Side-chain edits in a minibinder against a Pedobacter DUF3822 family protein

The starting design is an 80-residue helical minibinder that sits against its target, a DUF3822 family protein from Pedobacter, mainly through helix 4. All structures and changes in binding described here are computed, not measured.

Target sequence: MNYYNLRQIRKPDRKLVITNTEGQELFSFIFTGEEEKILVSDIAGSEYSLVKNLQSEKTSFQLKKDDFVFCDILGSGIPMLAINSIIFDENNNKISVELNISAHISFWTKQPSINLFYNDTRLFKIKHTFFSGWELESVLAKDDKNFDNFLFTFISLFIISQRELYFRVLGDY

Starting design: GIEELKRKLPNMSDEALLSAVLELAMEAFRNPDDDDLVRASLRVVYKAKSFVPDDKIFNMVDYLLVKLLYIIVENERRRQ

The two are predicted to dock like this:
Amino acid sequence: MNYYNLRQIRKPDRKLVITNTEGQELFSFIFTGEEEKILVSDIAGSEYSLVKNLQSEKTSFQLKKDDFVFCDILGSGIPMLAINSIIFDENNNKISVELNISAHISFWTKQPSINLFYNDTRLFKIKHTFFSGWELESVLAKDDKNFDNFLFTFISLFIISQRELYFRVLGDY
Amino acid sequence: GIEELKRKLPNMSDEALLSAVLELAMEAFRNPDDDDLVRASLRVVYKAKSFVPDDKIFNMVDYLLVKLLYIIVENERRRQ
């Protein structure tokens, strides 16, 4: 199990930052302020982007690595997302898989958490703590060939789901 | 009451704001099936975030807000 911290920065260009437990920045996710290209990150020399499909009647998104679409997301709520991602198997073949996202309050800690699953394996967990902000847990090692795509997918799904929950509950304001 | 607290928020110190918001949230946590209380509490806690410049206290208020959100979502799931 690998442990990280997720920190929000409230400057004009709002962003999320992932650090290791020593506080060293590993990843940065920048909100563009645009309606279509919502989130951008440079990971290992590639530009990742979360793009909303403005032409679709159903809410949908694409995740891109540079100009390549590696993940399609249909919907904006939990658990209504259809999430189809391209990953690499043991032989480096590209395969398409379905992912699942869930949200719940931990029985033991009473902390809210969001989890990303591939089949029955929890790939990532984010939990919000009262004193320490957001904590990120990963089954994947950082050098896993699918880590970067799965990480950007999870952060994108986290952002999509939080926006939907706020709108759904607070929508008259 | 809740409406009086909502009006006081802009002029409260960070510590007083956190204390009041925490008290309100804890009442909602003790009565999670009181949908009116939980939703009213959530609206006040959400408004309080805009008045907190300190990042540590902002995170504490944000935690309470997220927990209230998940109570509402869980209640809606169980009723469907």

Along binder helix 4, Met60, Tyr63 and Leu64 gather around target Phe130, Val66 meets target Pro112 and Trp134, and Leu69 lies against the target helix bearing Tyr166 and Val169. Binder helix 3 reaches the same target helix through Leu42 and Tyr46. Salt bridges join binder Asp55 to target Arg10 and binder Glu76 to target Arg168. Each design below makes one edit to the parent sequence, meaning the best binder sequence so far.

1. Versus the parent sequence, the p.Tyr63Met design is predicted to be the weaker binder. On helix 4, Tyr63 rests against target Gln111, Pro112, His128, Thr129 and Phe130. The methionine design cannot be placed reliably, so its contacts are unknown, but a flexible chain plausibly bridges these two target segments less well than a broad ring. Tyr63 stays.

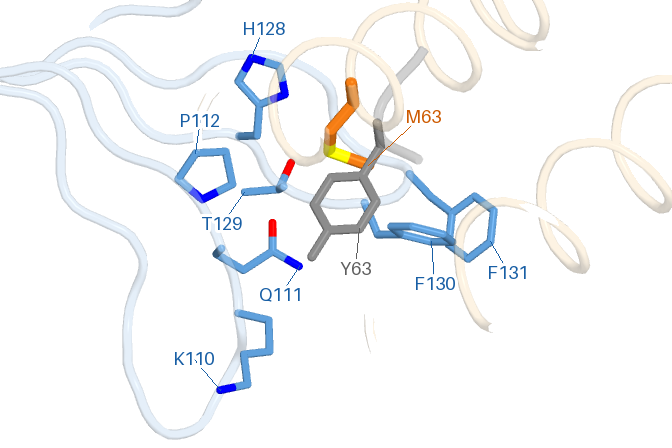
The p.Tyr63Met site with target residues including Pro112, His128 and Phe130; in close-ups the old side chain is gray, the new one orange and target residues blue. These views use one predicted model apiece and draw its polar contacts as dashes; a bond that most other predictions lack is treated as absent in the text.

2. Predicted binding with p.Lys49Tyr holds. Lysine at this helix 3 position only grazes target Tyr166, and tyrosine does the same. The position seems too peripheral for an aromatic ring to help, and the edit is not kept.

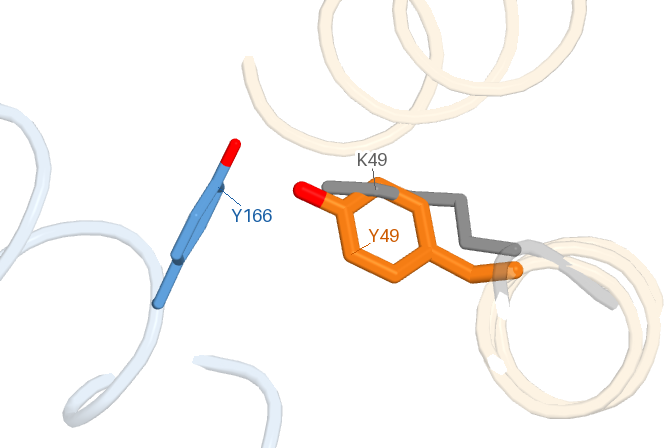
The p.Lys49Tyr site with target Tyr166.

3. The p.Leu42Tyr design looks, in the prediction, like neither a better nor a worse binder than the parent sequence. Leu42 on helix 3 touches target Val169 and Leu170, whereas tyrosine keeps only Val169. Elsewhere, gains that include a salt bridge from binder Arg43 to target Asp172 may offset losses that include the hydrogen bond from binder Asn59 to target His128. Leucine is retained.

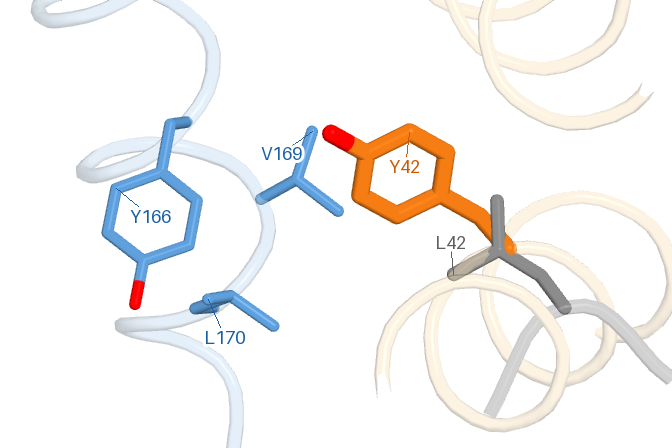
The p.Leu42Tyr site with target Tyr166, Val169 and Leu170.

4. As modelled, p.Arg39Trp leaves affinity for the target about the same. Arg39 on helix 3 scarcely reaches target Val169. Tryptophan settles against it, but binder Leu42 loses its own contact there. Other contacts also come and go, suggesting a redistribution with little net benefit, and the parent sequence stands.

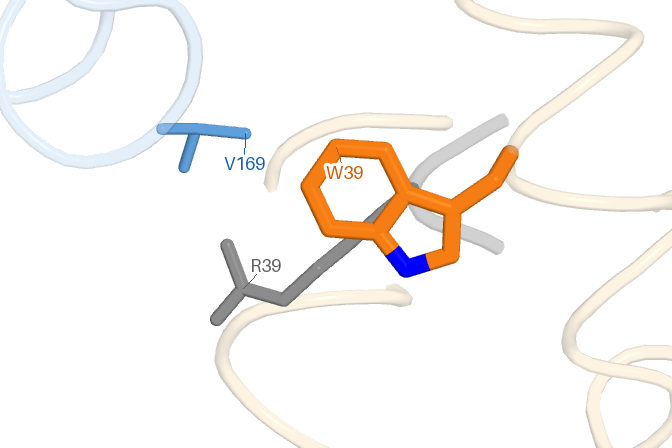
The p.Arg39Trp site with target Val169.

5. Versus the parent sequence, the p.Tyr46His design is expected to be the stronger binder. Tyr46 on helix 3 lies against target Tyr166 and Leu170, while histidine lies against target Leu170 and Tyr173. Binder Val66 also gains contact with target His128, and binder Lys67 with target Pro112. The smaller ring may let helix 4 seat more closely. The edit is carried forward.

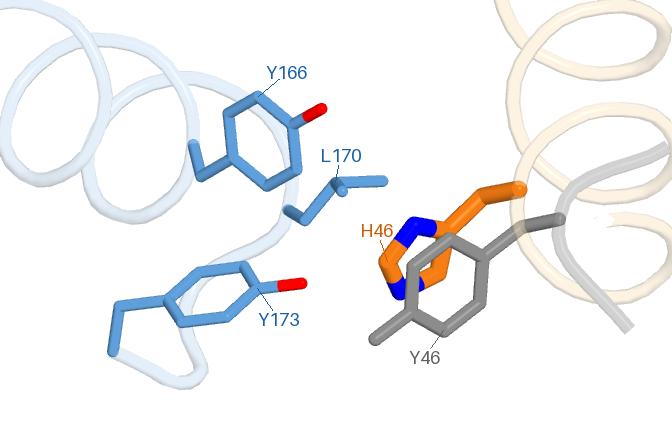
The p.Tyr46His site with target Tyr166, Leu170 and Tyr173.

6. Computed binding with p.Met60Tyr worsens. Both side chains reach target Phe130 and Phe131 from helix 4. With tyrosine, binder Asp62 gains a hydrogen bond to target His128, but binder Asn59 loses one to the backbone of target Thr129, and binder Leu64 leaves target Phe130. Flexible methionine probably conforms to this aromatic loop better than a rigid ring, and it stays.

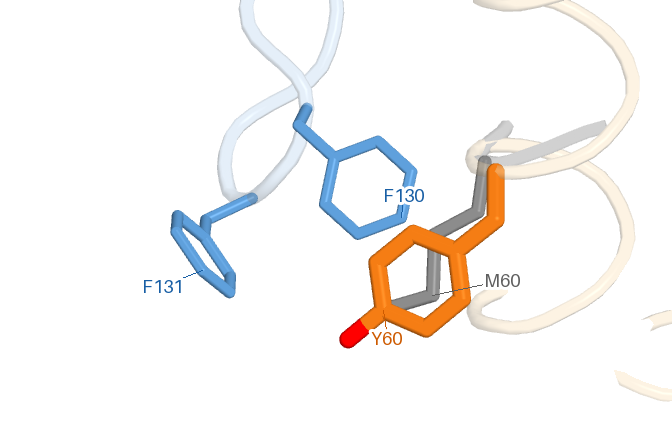
The p.Met60Tyr site with target Phe130 and Phe131.

7. The p.Val73Phe design looks like a worse binder than the parent sequence in the model. Either residue touches target Leu165 from helix 4, so the larger side chain adds no partner, and binder Lys67 loses contact with target Pro112. The extra bulk may disturb how the helix sits. The edit is dropped.

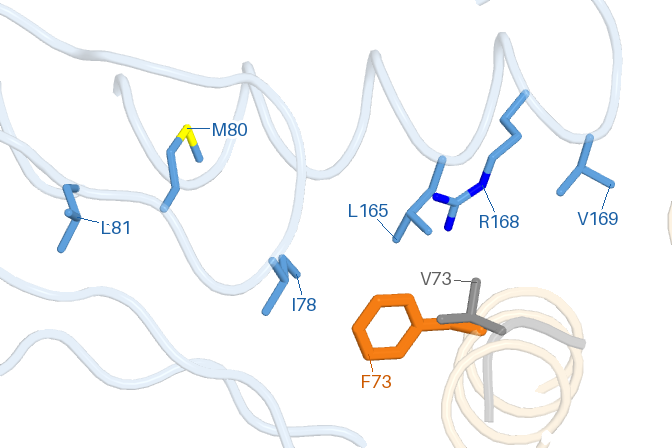
The p.Val73Phe site with target residues including Leu165, Arg168 and Val169.

8. The p.Val66Leu edit leaves predicted affinity essentially unchanged. Val66 on helix 4 contacts target Pro112, His128 and Trp134, and leucine keeps the latter two. The site appears to accept either branched hydrophobic residue, and valine remains.

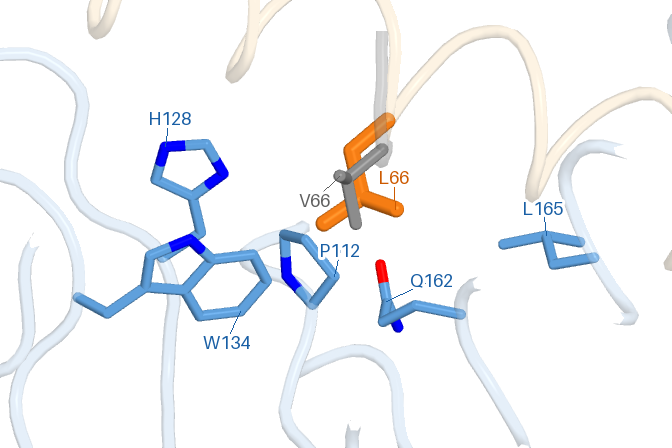
The p.Val66Leu site with target residues including Pro112, His128 and Trp134.

9. Versus the parent sequence, the p.Leu65Ala design is predicted to be much the stronger binder. Leu65 on helix 4 presses against target Tyr166, which alanine only brushes, and binder Arg43 gains contact with target Leu170. These contacts alone do not explain so large a gain. One possibility is that leucine crowds target Tyr166 and trimming it lets the helices fit together more easily. The edit joins p.Tyr46His in the parent sequence.

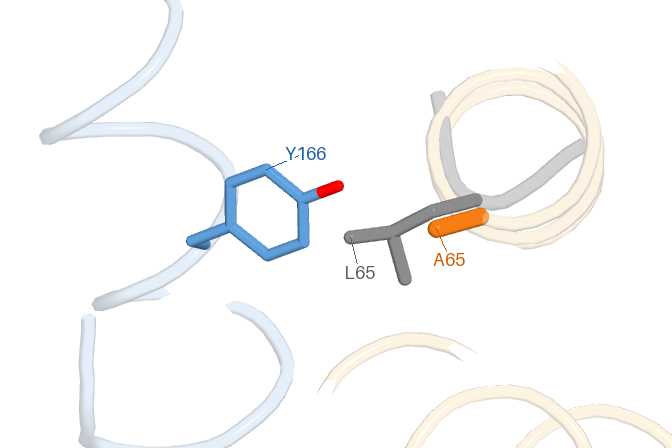
The p.Leu65Ala site with target Tyr166.

10. Modelled binding with p.Leu69Arg worsens sharply. Leu69 on helix 4 covers target Leu165, Tyr166 and Val169. Arginine keeps only Tyr166 of these and hydrogen-bonds to target Gln162, while binder Tyr70 loses its own bond to that residue and binder Arg43 leaves target Leu170. Placing a charge on this hydrophobic patch probably costs far more than the exchanged hydrogen bond returns. Leu69 stays.

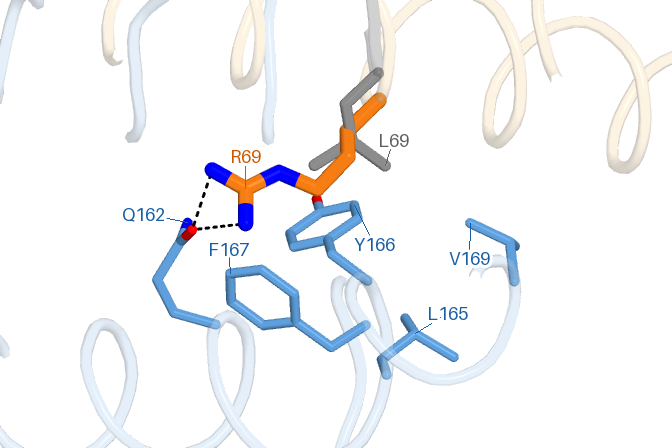
The p.Leu69Arg site with target residues including Gln162, Leu165, Tyr166 and Val169.

11. The p.Leu42Tyr design, now made from the current parent sequence, looks like a far worse binder in the prediction. Leucine here touches target Leu170, and tyrosine touches both Val169 and Leu170, so the contacts do not explain the loss. The same helix 3 edit is neutral in design 3, which lacks p.Tyr46His and p.Leu65Ala. The fit with those edits may leave less room for a ring, though neither can be singled out. The edit is not kept.

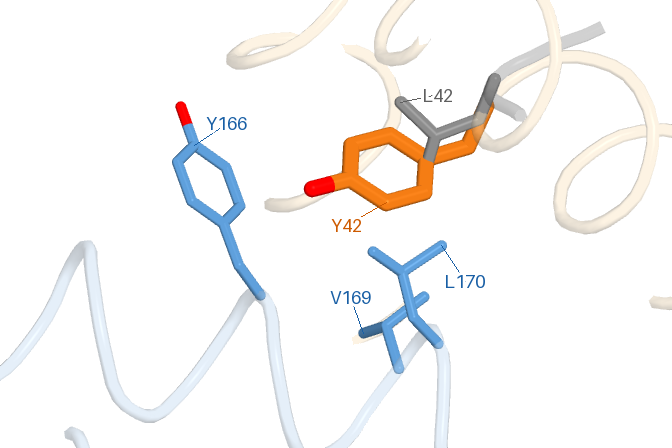
The p.Leu42Tyr site with target Tyr166, Val169 and Leu170.

12. The p.Asp62Val edit greatly lowers computed affinity for the target. Asp62 on helix 4 only skims target His128, Trp134 and Tyr166. Valine lodges against Trp134, but the binder shifts: its Val66 loses that tryptophan, and its Asn59 loses hydrogen bonds to the backbone of target Thr129 and Phe130. A lightly contacting polar residue may therefore matter for keeping the helix aligned. Aspartate is retained.

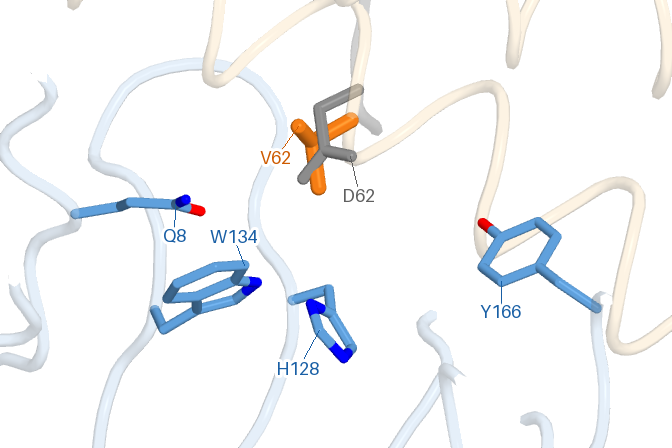
The p.Asp62Val site with target Gln8, His128, Trp134 and Tyr166.

13. Versus the parent sequence, the p.Tyr70Leu design is expected to be the weaker binder. Tyr70 on helix 4 spans target Ala103, Ile105, Pro112 and Leu165 and hydrogen-bonds to target Gln162. Leucine keeps only Ile105 and Pro112. The ring's reach and its hydroxyl may both contribute, and tyrosine stays.

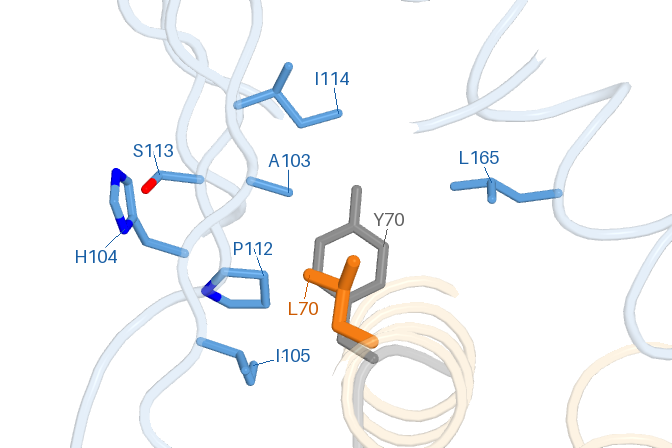
The p.Tyr70Leu site with target residues including Ala103, Ile105, Pro112 and Leu165.

14. Predicted binding with p.Asp55Asn holds. The neutral amide on helix 4 gives up the salt bridge to target Arg10 and finds no stable partner, and binder Asn59 loses its bonds to the target backbone. New contacts from binder Lys67 and Ile71 to target Phe107, and from binder Asn59 to target Gly133, may compensate. The parent sequence is unchanged.

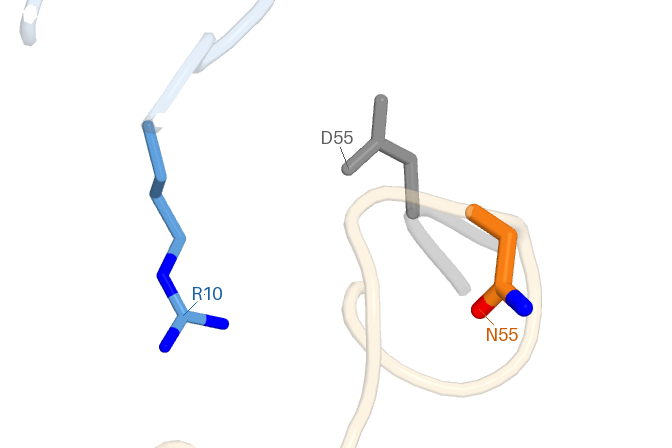
The p.Asp55Asn site with target Arg10.

15. As modelled, the p.Lys67Ser design looks like a better binder than the parent sequence. Lys67 on helix 4 leans on target Pro112, whereas serine hydrogen-bonds to the backbone of target Lys110. Binder Tyr63 gains contact with target Gln111, although binder Tyr70 loses target Ile105. A short hydroxyl side chain seems to suit this accessible backbone, and removing a positive charge near a target lysine may also help. The edit is carried forward.

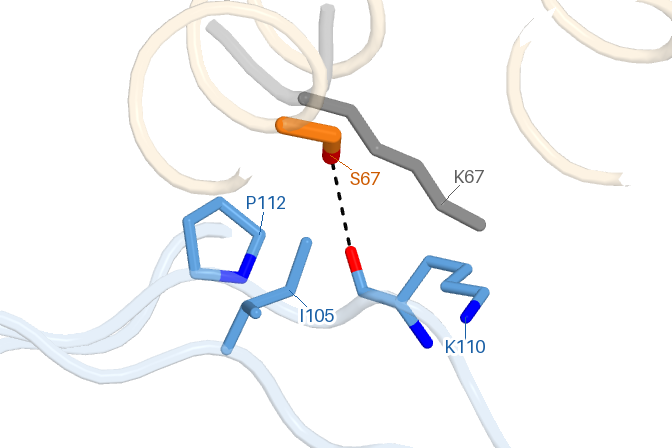
The p.Lys67Ser site with target Ile105, Lys110 and Pro112.

The best design overall combines p.Tyr46His, p.Leu65Ala and p.Lys67Ser. It is predicted to bind far better than the starting design, and its interface is modelled with confidence.

Final design: GIEELKRKLPNMSDEALLSAVLELAMEAFRNPDDDDLVRASLRVVHKAKSFVPDDKIFNMVDYLAVSLLYIIVENERRRQ

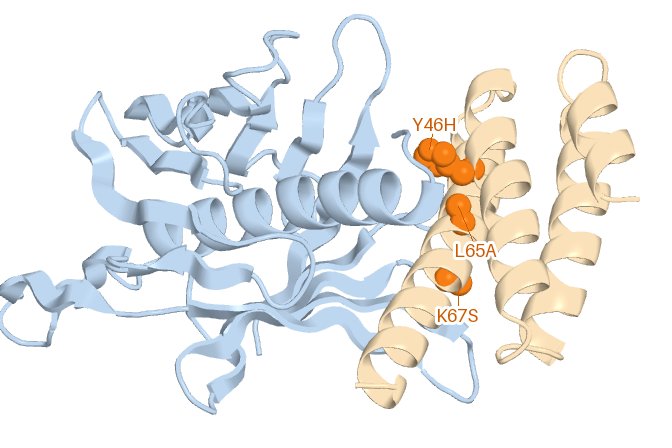
The whole final complex, with the target pale blue, the binder pale orange and the side chains that differ from the start as orange spheres.

For this target, the predictions favor an interface carried by binder helix 4. They prefer tyrosine at binder position 63, bridging target Pro112 and the Phe130 loop, and at position 70, reaching target Ala103 and Gln162. They also favor flexible methionine at 60 against the target's paired phenylalanines, valine or leucine at 66 against target Trp134, and leucine at 69 on the target helix. Polar side chains appear to set the alignment: in the final design, binder Asn59 and Ser67 bond to the target backbone, and binder Asp62 to target His128. The salt bridge from binder Asp55 appears dispensable when other contacts replace it.

Around this core, the predictions favor modest size, with histidine at binder position 46, alanine at 65 and serine at 67 each replacing a larger residue. They disfavor aromatic bulk at 60 and 73, and at 42 once His46 and Ala65 are present, as well as a positive charge at 69 and a branched hydrophobic residue at 62. Rings at the peripheral positions 39 and 49 bring no predicted benefit.